Interviewer: What surface does this nanobody cover on its target, a bacterial peptidoglycan recognition protein family domain-containing protein?

Designer: Mainly one face of a helix near the C-terminus, plus neighboring strands. The patch is largely hydrophobic, with polar side chains alongside. All structures and binding effects here are computed estimates, untested by experiment.

Interviewer: The target sequence is: MREIKSVILHCTATPLDRKLTVKEIRKWHVKGNGWADIGYHFVIHQDGTIERGRPIGKVGAHTWGNNHGSIGVAYCGGVEKKVLKSLDKEKPKSKTTYVSKDTMTDEQEASFRNLFNILEVMFGELKLRGHNDYTSSKDCPGFKVREKFGDIMEL

The starting nanobody, numbered sequentially rather than by an antibody scheme, is: QVQLQESGGGLVQPGGSLRLSCSASGSPQGGFSPGWYRQALGKQRELVANILGKTFGLYIDSVKGRFTISRDNAKNMVYLQMNSLKPEDTAVYFCNAFPTKGRRNVRNYAYWGQGTQVTVSS

Predicted starting complex, target first:
Amino acid sequence: MREIKSVILHCTATPLDRKLTVKEIRKWHVKGNGWADIGYHFVIHQDGTIERGRPIGKVGAHTWGNNHGSIGVAYCGGVEKKVLKSLDKEKPKSKTTYVSKDTMTDEQEASFRNLFNILEVMFGELKLRGHNDYTSSKDCPGFKVREKFGDIMEL
Amino acid sequence: QVQLQESGGGLVQPGGSLRLSCSASGSPQGGFSPGWYRQALGKQRELVANILGKTFGLYIDSVKGRFTISRDNAKNMVYLQMNSLKPEDTAVYFCNAFPTKGRRNVRNYAYWGQGTQVTVSS
């Protein structure tokens, strides 16, 4: 078994009403990115249901430079859909955009807290971070982990 | 406060099966994640299986594919179906419940049953 030292929290960067499965994410990662498997080890759906991704014994593909020794967990969500309408009367149109948002449901939060606790039973004390703790170019998971989960972090 | 009671342990031959049951009573506030632990003679208590979220079962490698954890919320029951039993599965099995919100060292905040003996011997 590879040594596990951290858990990195992600979002799927999809709106809350998008019901995304591990099968779909695996297809995106394998077919779209050319990866060997889905990059996350666990996916947490809007109702708190946990789905397995990549086996825990395999190095993930979720955080560049930080996949070794980590478990990647993604919750489904992390953006808000916005429809913007042009106020230019000569060129009226609407535009759909997606902006980063903490969309984590109470059920997802409870499932993540439980998953993290059990992973610490399995592997000992684990560092808890968000994807955006490793890069300034990403808003994932839609909030700062220290602000939401500081009560269970290693410090 | 939650009270847990295991049943279904016993003596079984290698390759056999047992189904452990855990009844839960009391008034669990804030939700709990039920699981099974075991302690072999002279060893520390180890996780066997835990239900996370609604239905997800997490297992240690040595029992994966052989054991299945499940729950029946209507009956407040948690089960561990143990198939293809081996002598190394011999232990006292404990039902537990971890709070779904909590601090580090969650073992200090969990509820535990009294344990049921499982012995796998020819």

How do they meet?

Designer: The binder's CDR2 residues Leu52, Phe56 and Leu58 cover a patch including target Phe42, Ile50 and Ile118. Framework Tyr37 and Leu47 meet target Val121 and Met122, respectively. CDR1's Ser33 hydrogen-bonds to target Asn114, and CDR3 rests against the helix. Each variant is built on, and compared with, the incumbent, the best design so far.

Interviewer: Take Leu52→Phe/Lys54→Gly in CDR2. Leu52 sits against target Ile50, Asn114, Leu115 and Ile118, while Lys54 has no lasting contact.

Designer: The variant ranks lower, with no reliable pose. A bulkier ring or a more flexible glycine could unsettle the loop, but their effects can't be separated.

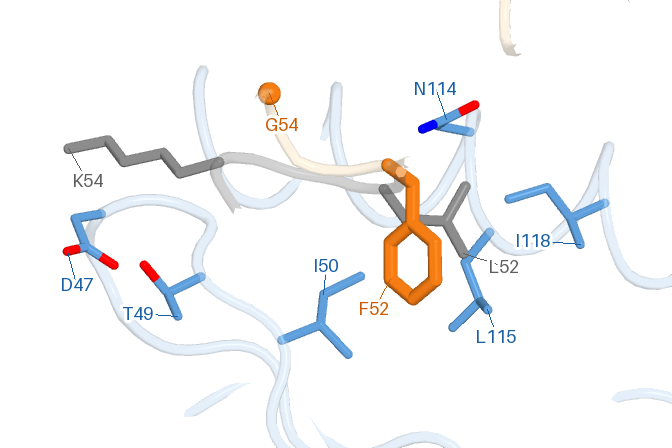
Leu52→Phe/Lys54→Gly near target Ile50, Asn114, Leu115 and Ile118, with old side chains gray, new ones orange and target residues blue. Each close-up shows one of several predicted models, with close polar atoms joined by dashes; a bond that most other predictions lack is treated as absent in the text.

Interviewer: What about Tyr59→Glu? This CDR2 tyrosine only grazes target Arg52.

Designer: It is predicted to weaken binding, and the placement becomes uncertain. An acid near arginine sounds attractive, but the tyrosine may matter more for supporting the binder's own structure.

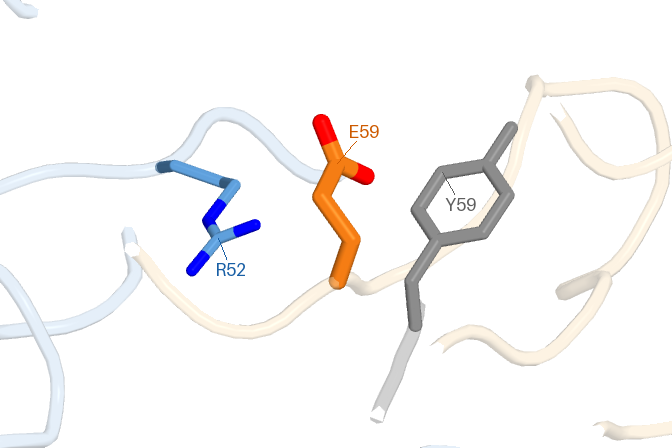
Tyr59→Glu with target Arg52.

Interviewer: And Gly57→Tyr/Pro99→Ser? Gly57 in CDR2 brushes target Arg52, and Pro99 in CDR3 brushes target Asn117.

Designer: Predicted affinity falls. The new residues make the same faint contacts, while binder Leu58 leaves target Phe42. Binder Lys64 moves away from the like-charged target Arg52, apparently without compensating. Replacing glycine and proline may disturb the loops' shapes.

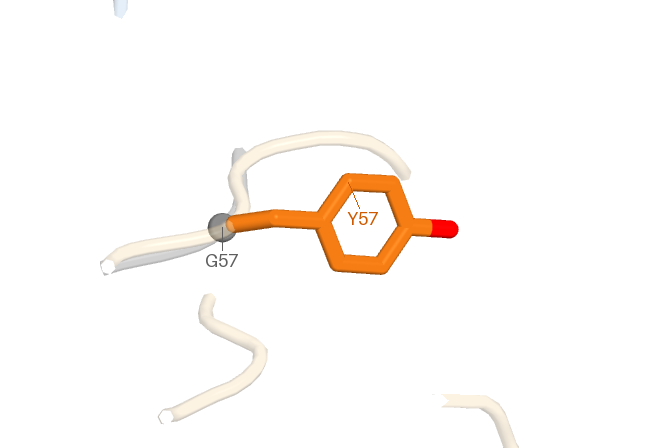
Gly57→Tyr, with no target residue close enough to draw.

Interviewer: How about Leu52→Phe/Thr100→Tyr? Leu52 occupies its patch around target Ile118, and Thr100 in CDR3 just reaches target Asn114.

Designer: The predicted effect is negative, and no dependable pose emerges. Two larger rings might crowd the helix, though neither is tested alone.

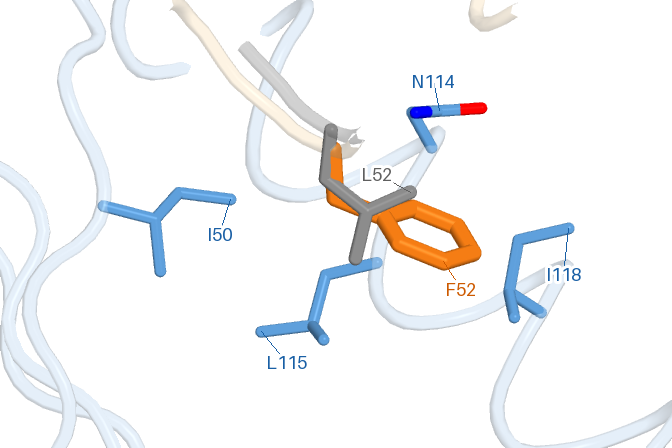
Leu52→Phe, overlaid on the earlier pose, with target Ile50, Asn114, Leu115 and Ile118.

Interviewer: Consider Tyr59→Leu/Arg107→Gly. Tyr59 skims target Arg52, and Arg107 in CDR3 skims target Val121.

Designer: That ranks far lower, without a trustworthy pose. Such light contacts don't explain it. Losing Tyr59 again accompanies a decline, and glycine may also loosen CDR3.

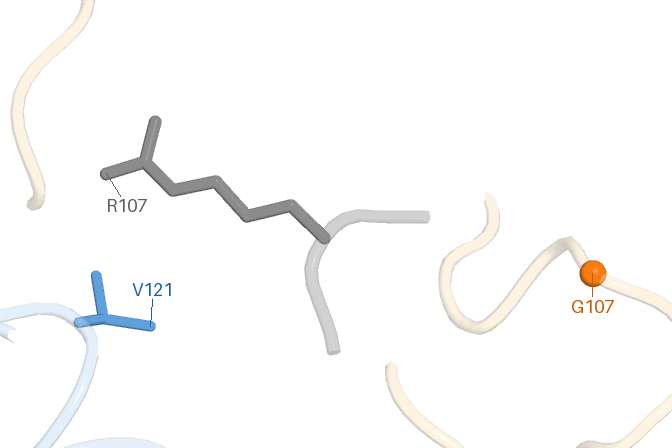
Arg107→Gly, overlaid on the earlier pose, with target Val121.

Interviewer: What happens with Thr100→Pro/Tyr109→Ala in CDR3? Thr100 lightly touches target Asn114, and Tyr109 has no steady partner.

Designer: The pair is predicted to strengthen binding and becomes the incumbent. Pro100 grazes target Ala110, Arg113 and Asn114, while Ala109 makes no stable contact. Proline may stiffen the loop in a useful shape, but either edit could be responsible.

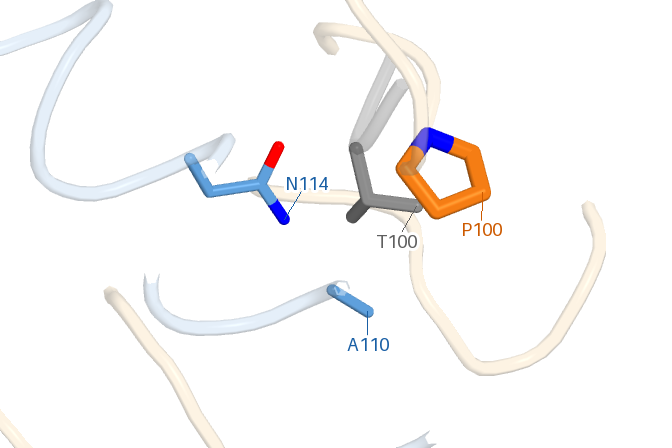
Thr100→Pro with target Ala110 and Asn114.

Interviewer: Then Leu52→Phe/Gly102→Leu? Leu52 lies in the same patch, and Gly102 in CDR3 barely reaches target Arg113 and Ile152.

Designer: Predicted affinity rises, and both edits carry forward. Phe52 keeps leucine's partners. Leu102 rests against target Asn117 and hydrogen-bonds through its backbone to target Arg113, while binder Arg103 gains a salt bridge to target Asp151. Since Phe52 also appears in lower-ranking variants, the gain may come from CDR3's new hold, or the ring may need this context.

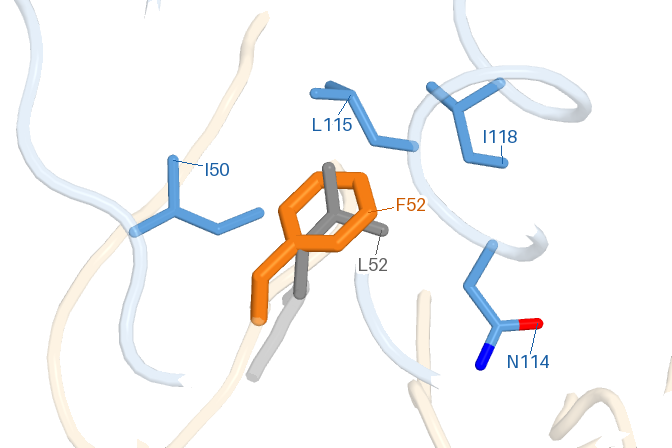
Leu52→Phe with target Ile50, Asn114, Leu115 and Ile118.

Interviewer: What of Pro100→Asn/Arg103→Pro? Pro100 brushes target Asn114, and Arg103 forms that bridge to target Asp151.

Designer: It is predicted to diminish binding sharply, and the pose is unresolved. Proline cannot make the bridge, and shifting the backbone constraint from one position to another could reshape CDR3.

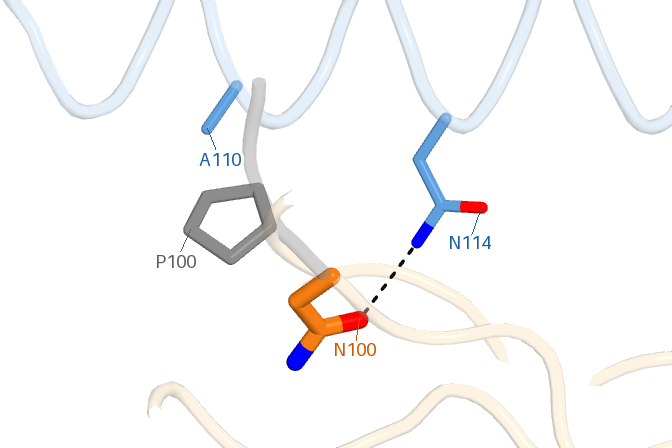
Pro100→Asn with target Ala110 and Asn114.

Interviewer: And Tyr59→Trp/Leu102→Gln? Tyr59 now grazes target Met122, while Leu102 holds target Arg113 and Asn117.

Designer: This ranks lower. The binder shifts, Trp59 only skims target Arg52, and Gln102 finds no lasting partner. Binder Phe98 and Trp112 gain contact with target Val121, but binder Phe52 and Phe56 lose target Leu115 and Phe42, respectively. That looks like a poor trade.

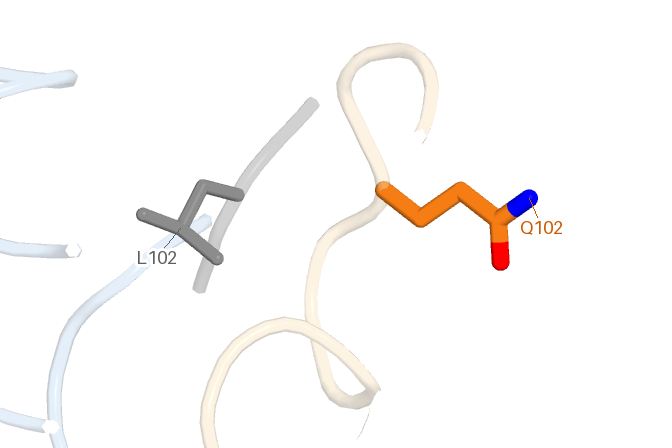
Leu102→Gln, with the old binder overlaid on the new pose and no target residue close enough to draw.

Interviewer: How does Leu58→Asn/Arg107→Asn fare? Leu58 lies against target Met122. Arg107 now hydrogen-bonds to target Asn117 and pairs with target Glu120.

Designer: Predicted affinity falls steeply, with no credible pose. Asparagine offers neither leucine's greasy surface nor arginine's charge and reach, so both losses could contribute.

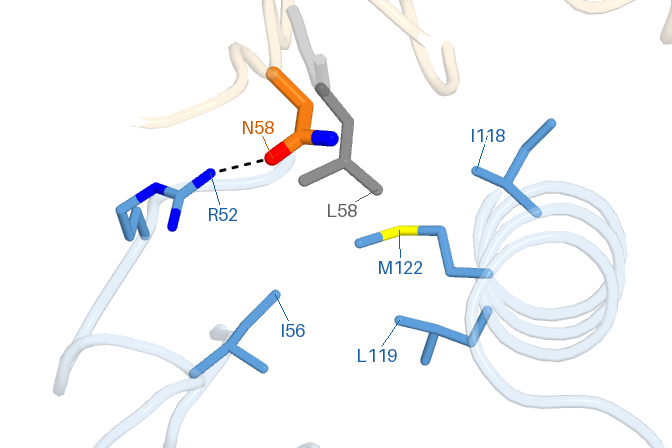
Leu58→Asn with target Arg52, Ile118 and Met122.

Interviewer: Take Lys101→Tyr/Arg103→Pro in CDR3. Lys101 has no steady contact, and Arg103 pairs with target Asp151.

Designer: Predicted binding is about unchanged, so the incumbent stays. Tyr101 leans on target Arg113, while Pro103 loses the bridge and finds no replacement. The edits may offset each other, or the bridge may matter little. Either way, Pro103 can be tolerated, which casts some suspicion on Pro100→Asn in the earlier pair.

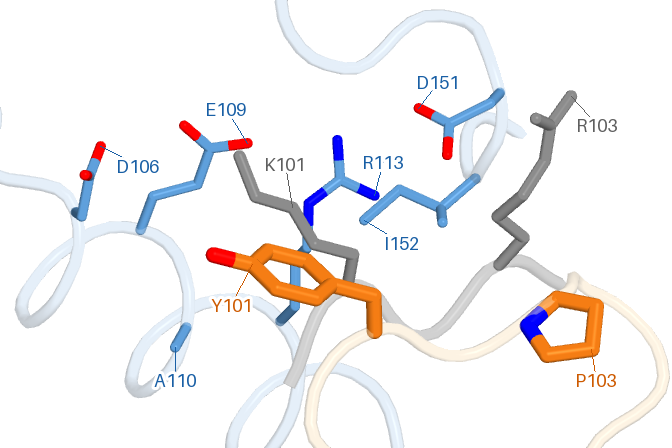
Lys101→Tyr/Arg103→Pro with target Glu109, Arg113, Asp151 and Ile152.

Interviewer: What about Phe98→Leu/Leu102→Ser? Phe98 in CDR3 sits on target Ile118. Leu102 has its backbone bond to target Arg113 and touches target Asn117.

Designer: It is predicted to boost binding and takes over as incumbent. Leu98 contacts target Asn114 and Ile118. Ser102 keeps the backbone bond and adds hydrogen bonds to target Asn114 and Asn117. The backbones of binder Arg103 and Asn105 also bond to target Asn117, and binder Arg104 trades the backbone of target Met153 for that of Leu126. Smaller side chains may let CDR3 settle closer, outweighing the loss of the bridge to target Asp151 and of binder Leu58's contact with target Met122.

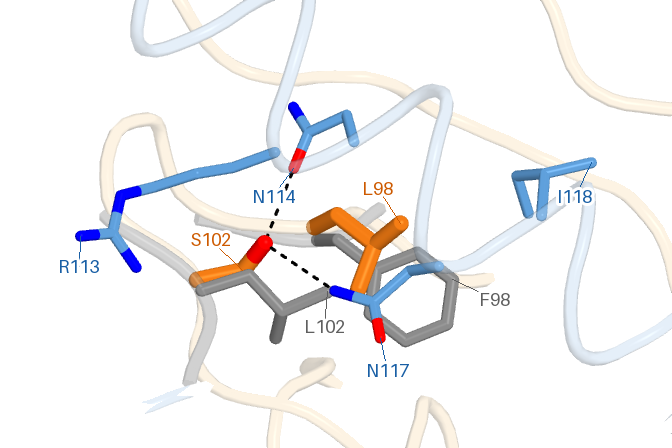
Phe98→Leu/Leu102→Ser with target Arg113, Asn114, Asn117 and Ile118.

Interviewer: And Asn105→Arg/Val106→Ser in CDR3? Asn105's backbone bonds to target Asn117, and Val106 covers target Asn117 and Val121.

Designer: The predicted effect is strongly negative. The pose moves, Arg105 merely brushes target Glu125 and Leu155, and Ser106 has no stable contact. Binder Phe56 also loses target Phe42 and Arg52. This stretch of CDR3 may help position the whole binder.

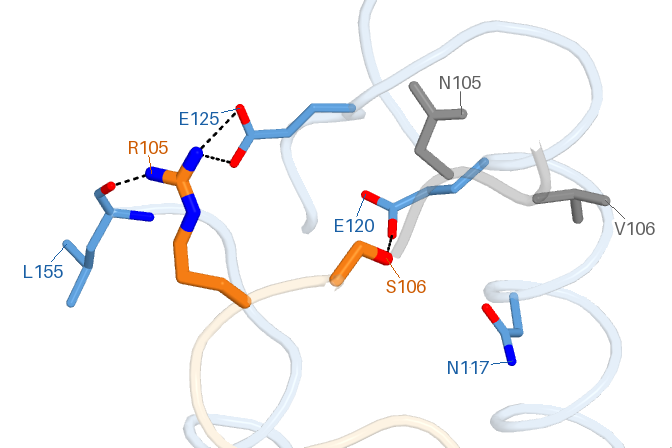
Asn105→Arg/Val106→Ser, with the old binder overlaid on the new pose, near target Asn117, Glu120, Glu125 and Leu155.

Interviewer: What does Ser102→Leu/Arg103→Pro do? Ser102 bonds to target Arg113, Asn114 and Asn117, and Arg103's backbone bonds to target Asn117.

Designer: It is predicted to weaken binding. Both replacements make only glancing contacts, and binder Asn105 and Val106 lose their hold on target Asn117. Leucine lacks serine's hydroxyl and proline lacks a backbone NH, which plausibly matters more now that this network exists.

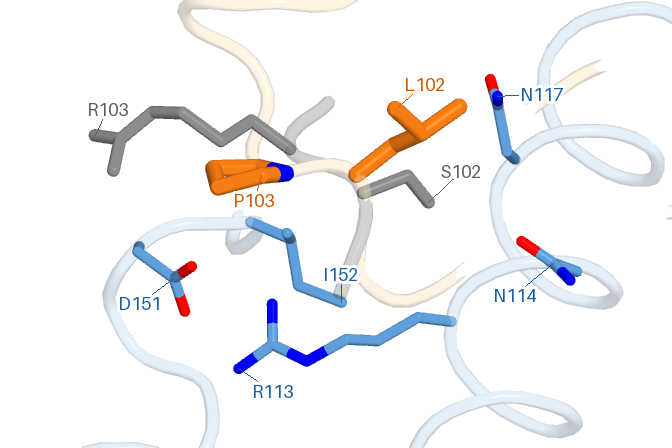
Ser102→Leu/Arg103→Pro with target Arg113, Asn114, Asn117, Asp151 and Ile152.

Interviewer: And Ser102→Leu/Asn105→Arg? Both original residues hydrogen-bond to target Asn117, and Ser102 also to target Arg113 and Asn114.

Designer: That ranks much lower. Leu102 touches target Asn117 without those bonds, Arg105 grazes target Leu155, and binder Arg104 loses a salt bridge to target Glu120. Both variants carrying Arg105 shift the pose and fall heavily, suggesting it fits poorly, though it is never isolated.

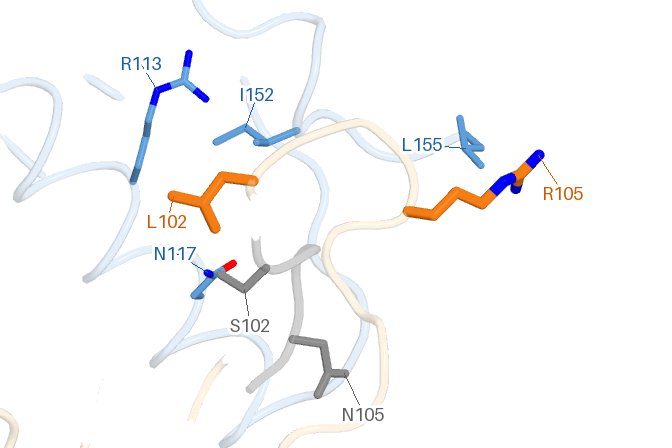
Ser102→Leu/Asn105→Arg, with the old binder overlaid on the new pose, near target Arg113, Asn117, Ile152 and Leu155.

Interviewer: How about Pro28→Leu? That CDR1 proline has no steady contact with the target.

Designer: Predicted affinity rises, making this the incumbent. Leu28 has no steady contact either, but binder Ser33 and the backbone of binder Pro99 gain hydrogen bonds to target Asn114. The effect seems indirect, perhaps because removing proline lets CDR1 relax.

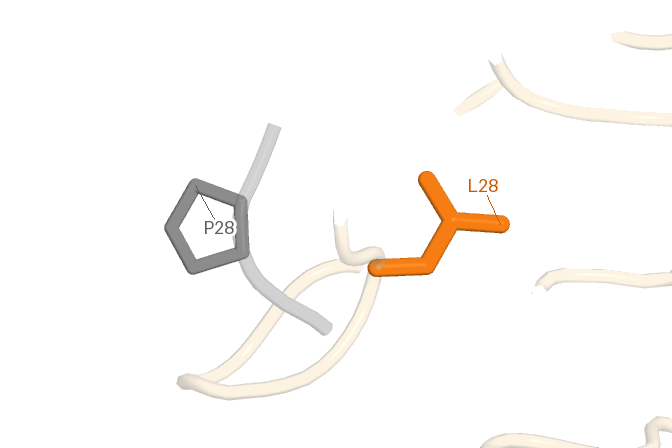
Pro28→Leu, with the old binder overlaid on the new pose and no target residue close enough to draw.

Interviewer: What about Phe52→Arg? The binder's ring sits against target Ile50, Asn114, Leu115 and Ile118.

Designer: It is predicted to diminish binding greatly, and no convincing pose remains. Burying a charge in this mostly hydrophobic patch is probably costly.

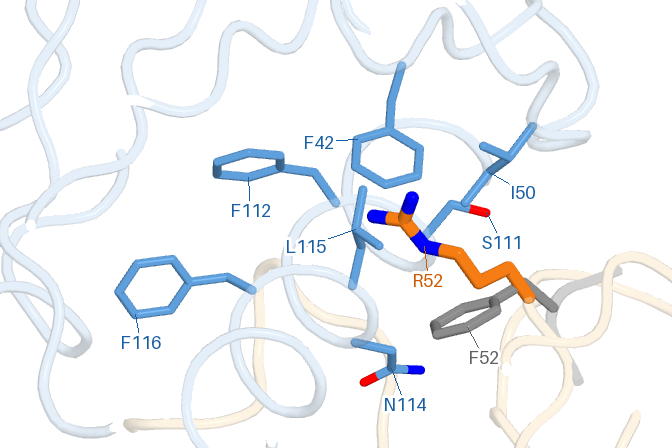
Phe52→Arg, overlaid on the earlier pose, with target Phe42, Ile50, Asn114 and Leu115.

Interviewer: Which design comes out best overall?

Designer: The one carrying Pro28→Leu/Leu52→Phe/Phe98→Leu/Thr100→Pro/Gly102→Ser/Tyr109→Ala relative to the start. It ranks far higher than the starting nanobody, and its interface is predicted with confidence.

Its sequence is: QVQLQESGGGLVQPGGSLRLSCSASGSLQGGFSPGWYRQALGKQRELVANIFGKTFGLYIDSVKGRFTISRDNAKNMVYLQMNSLKPEDTAVYFCNALPPKSRRNVRNAAYWGQGTQVTVSS

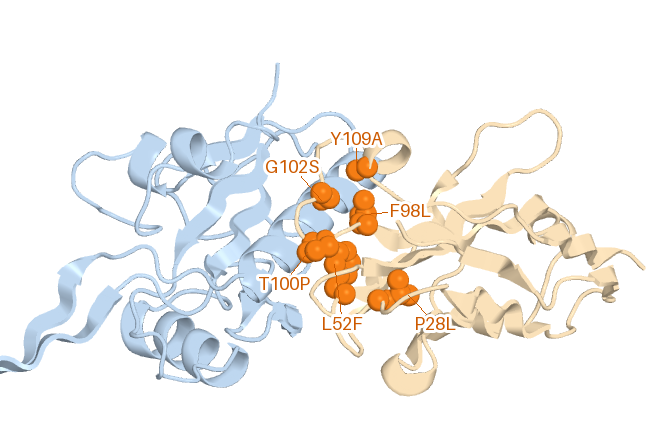
The final complex, with the target pale blue, the binder pale orange and side chains that differ from the start as orange spheres.

Interviewer: So what does this target want from a binder?

Designer: The predictions favor hydrophobic cover on the strands and adjoining helix. Binder Phe52 covers target Ile50, Leu115 and Ile118, and binder Phe56 and Leu58 meet target Phe42. Binder Leu47, Leu98 and Val106 extend that cover across target Ile118, Val121 and Met122.

They also favor hydrogen bonds to target Asn114 and Asn117, supplied by the binder's small, polar Ser33 and Ser102 and by nearby backbone groups. Charges suit the rim, where binder Lys101 pairs with target Glu109 and binder Arg104 with target Glu120. Loop shape seems to count too, with leucine favored at binder position 28 and possibly proline at 100.

They disfavor a charge at binder position 52 and every tested replacement of binder Tyr59. With less certainty, since the edits come in pairs, they argue against polar substitutes for binder Leu58 or Val106, removing binder Arg107, and bulky residues at 102 or 105 that disrupt CDR3's hydrogen bonds to the helix.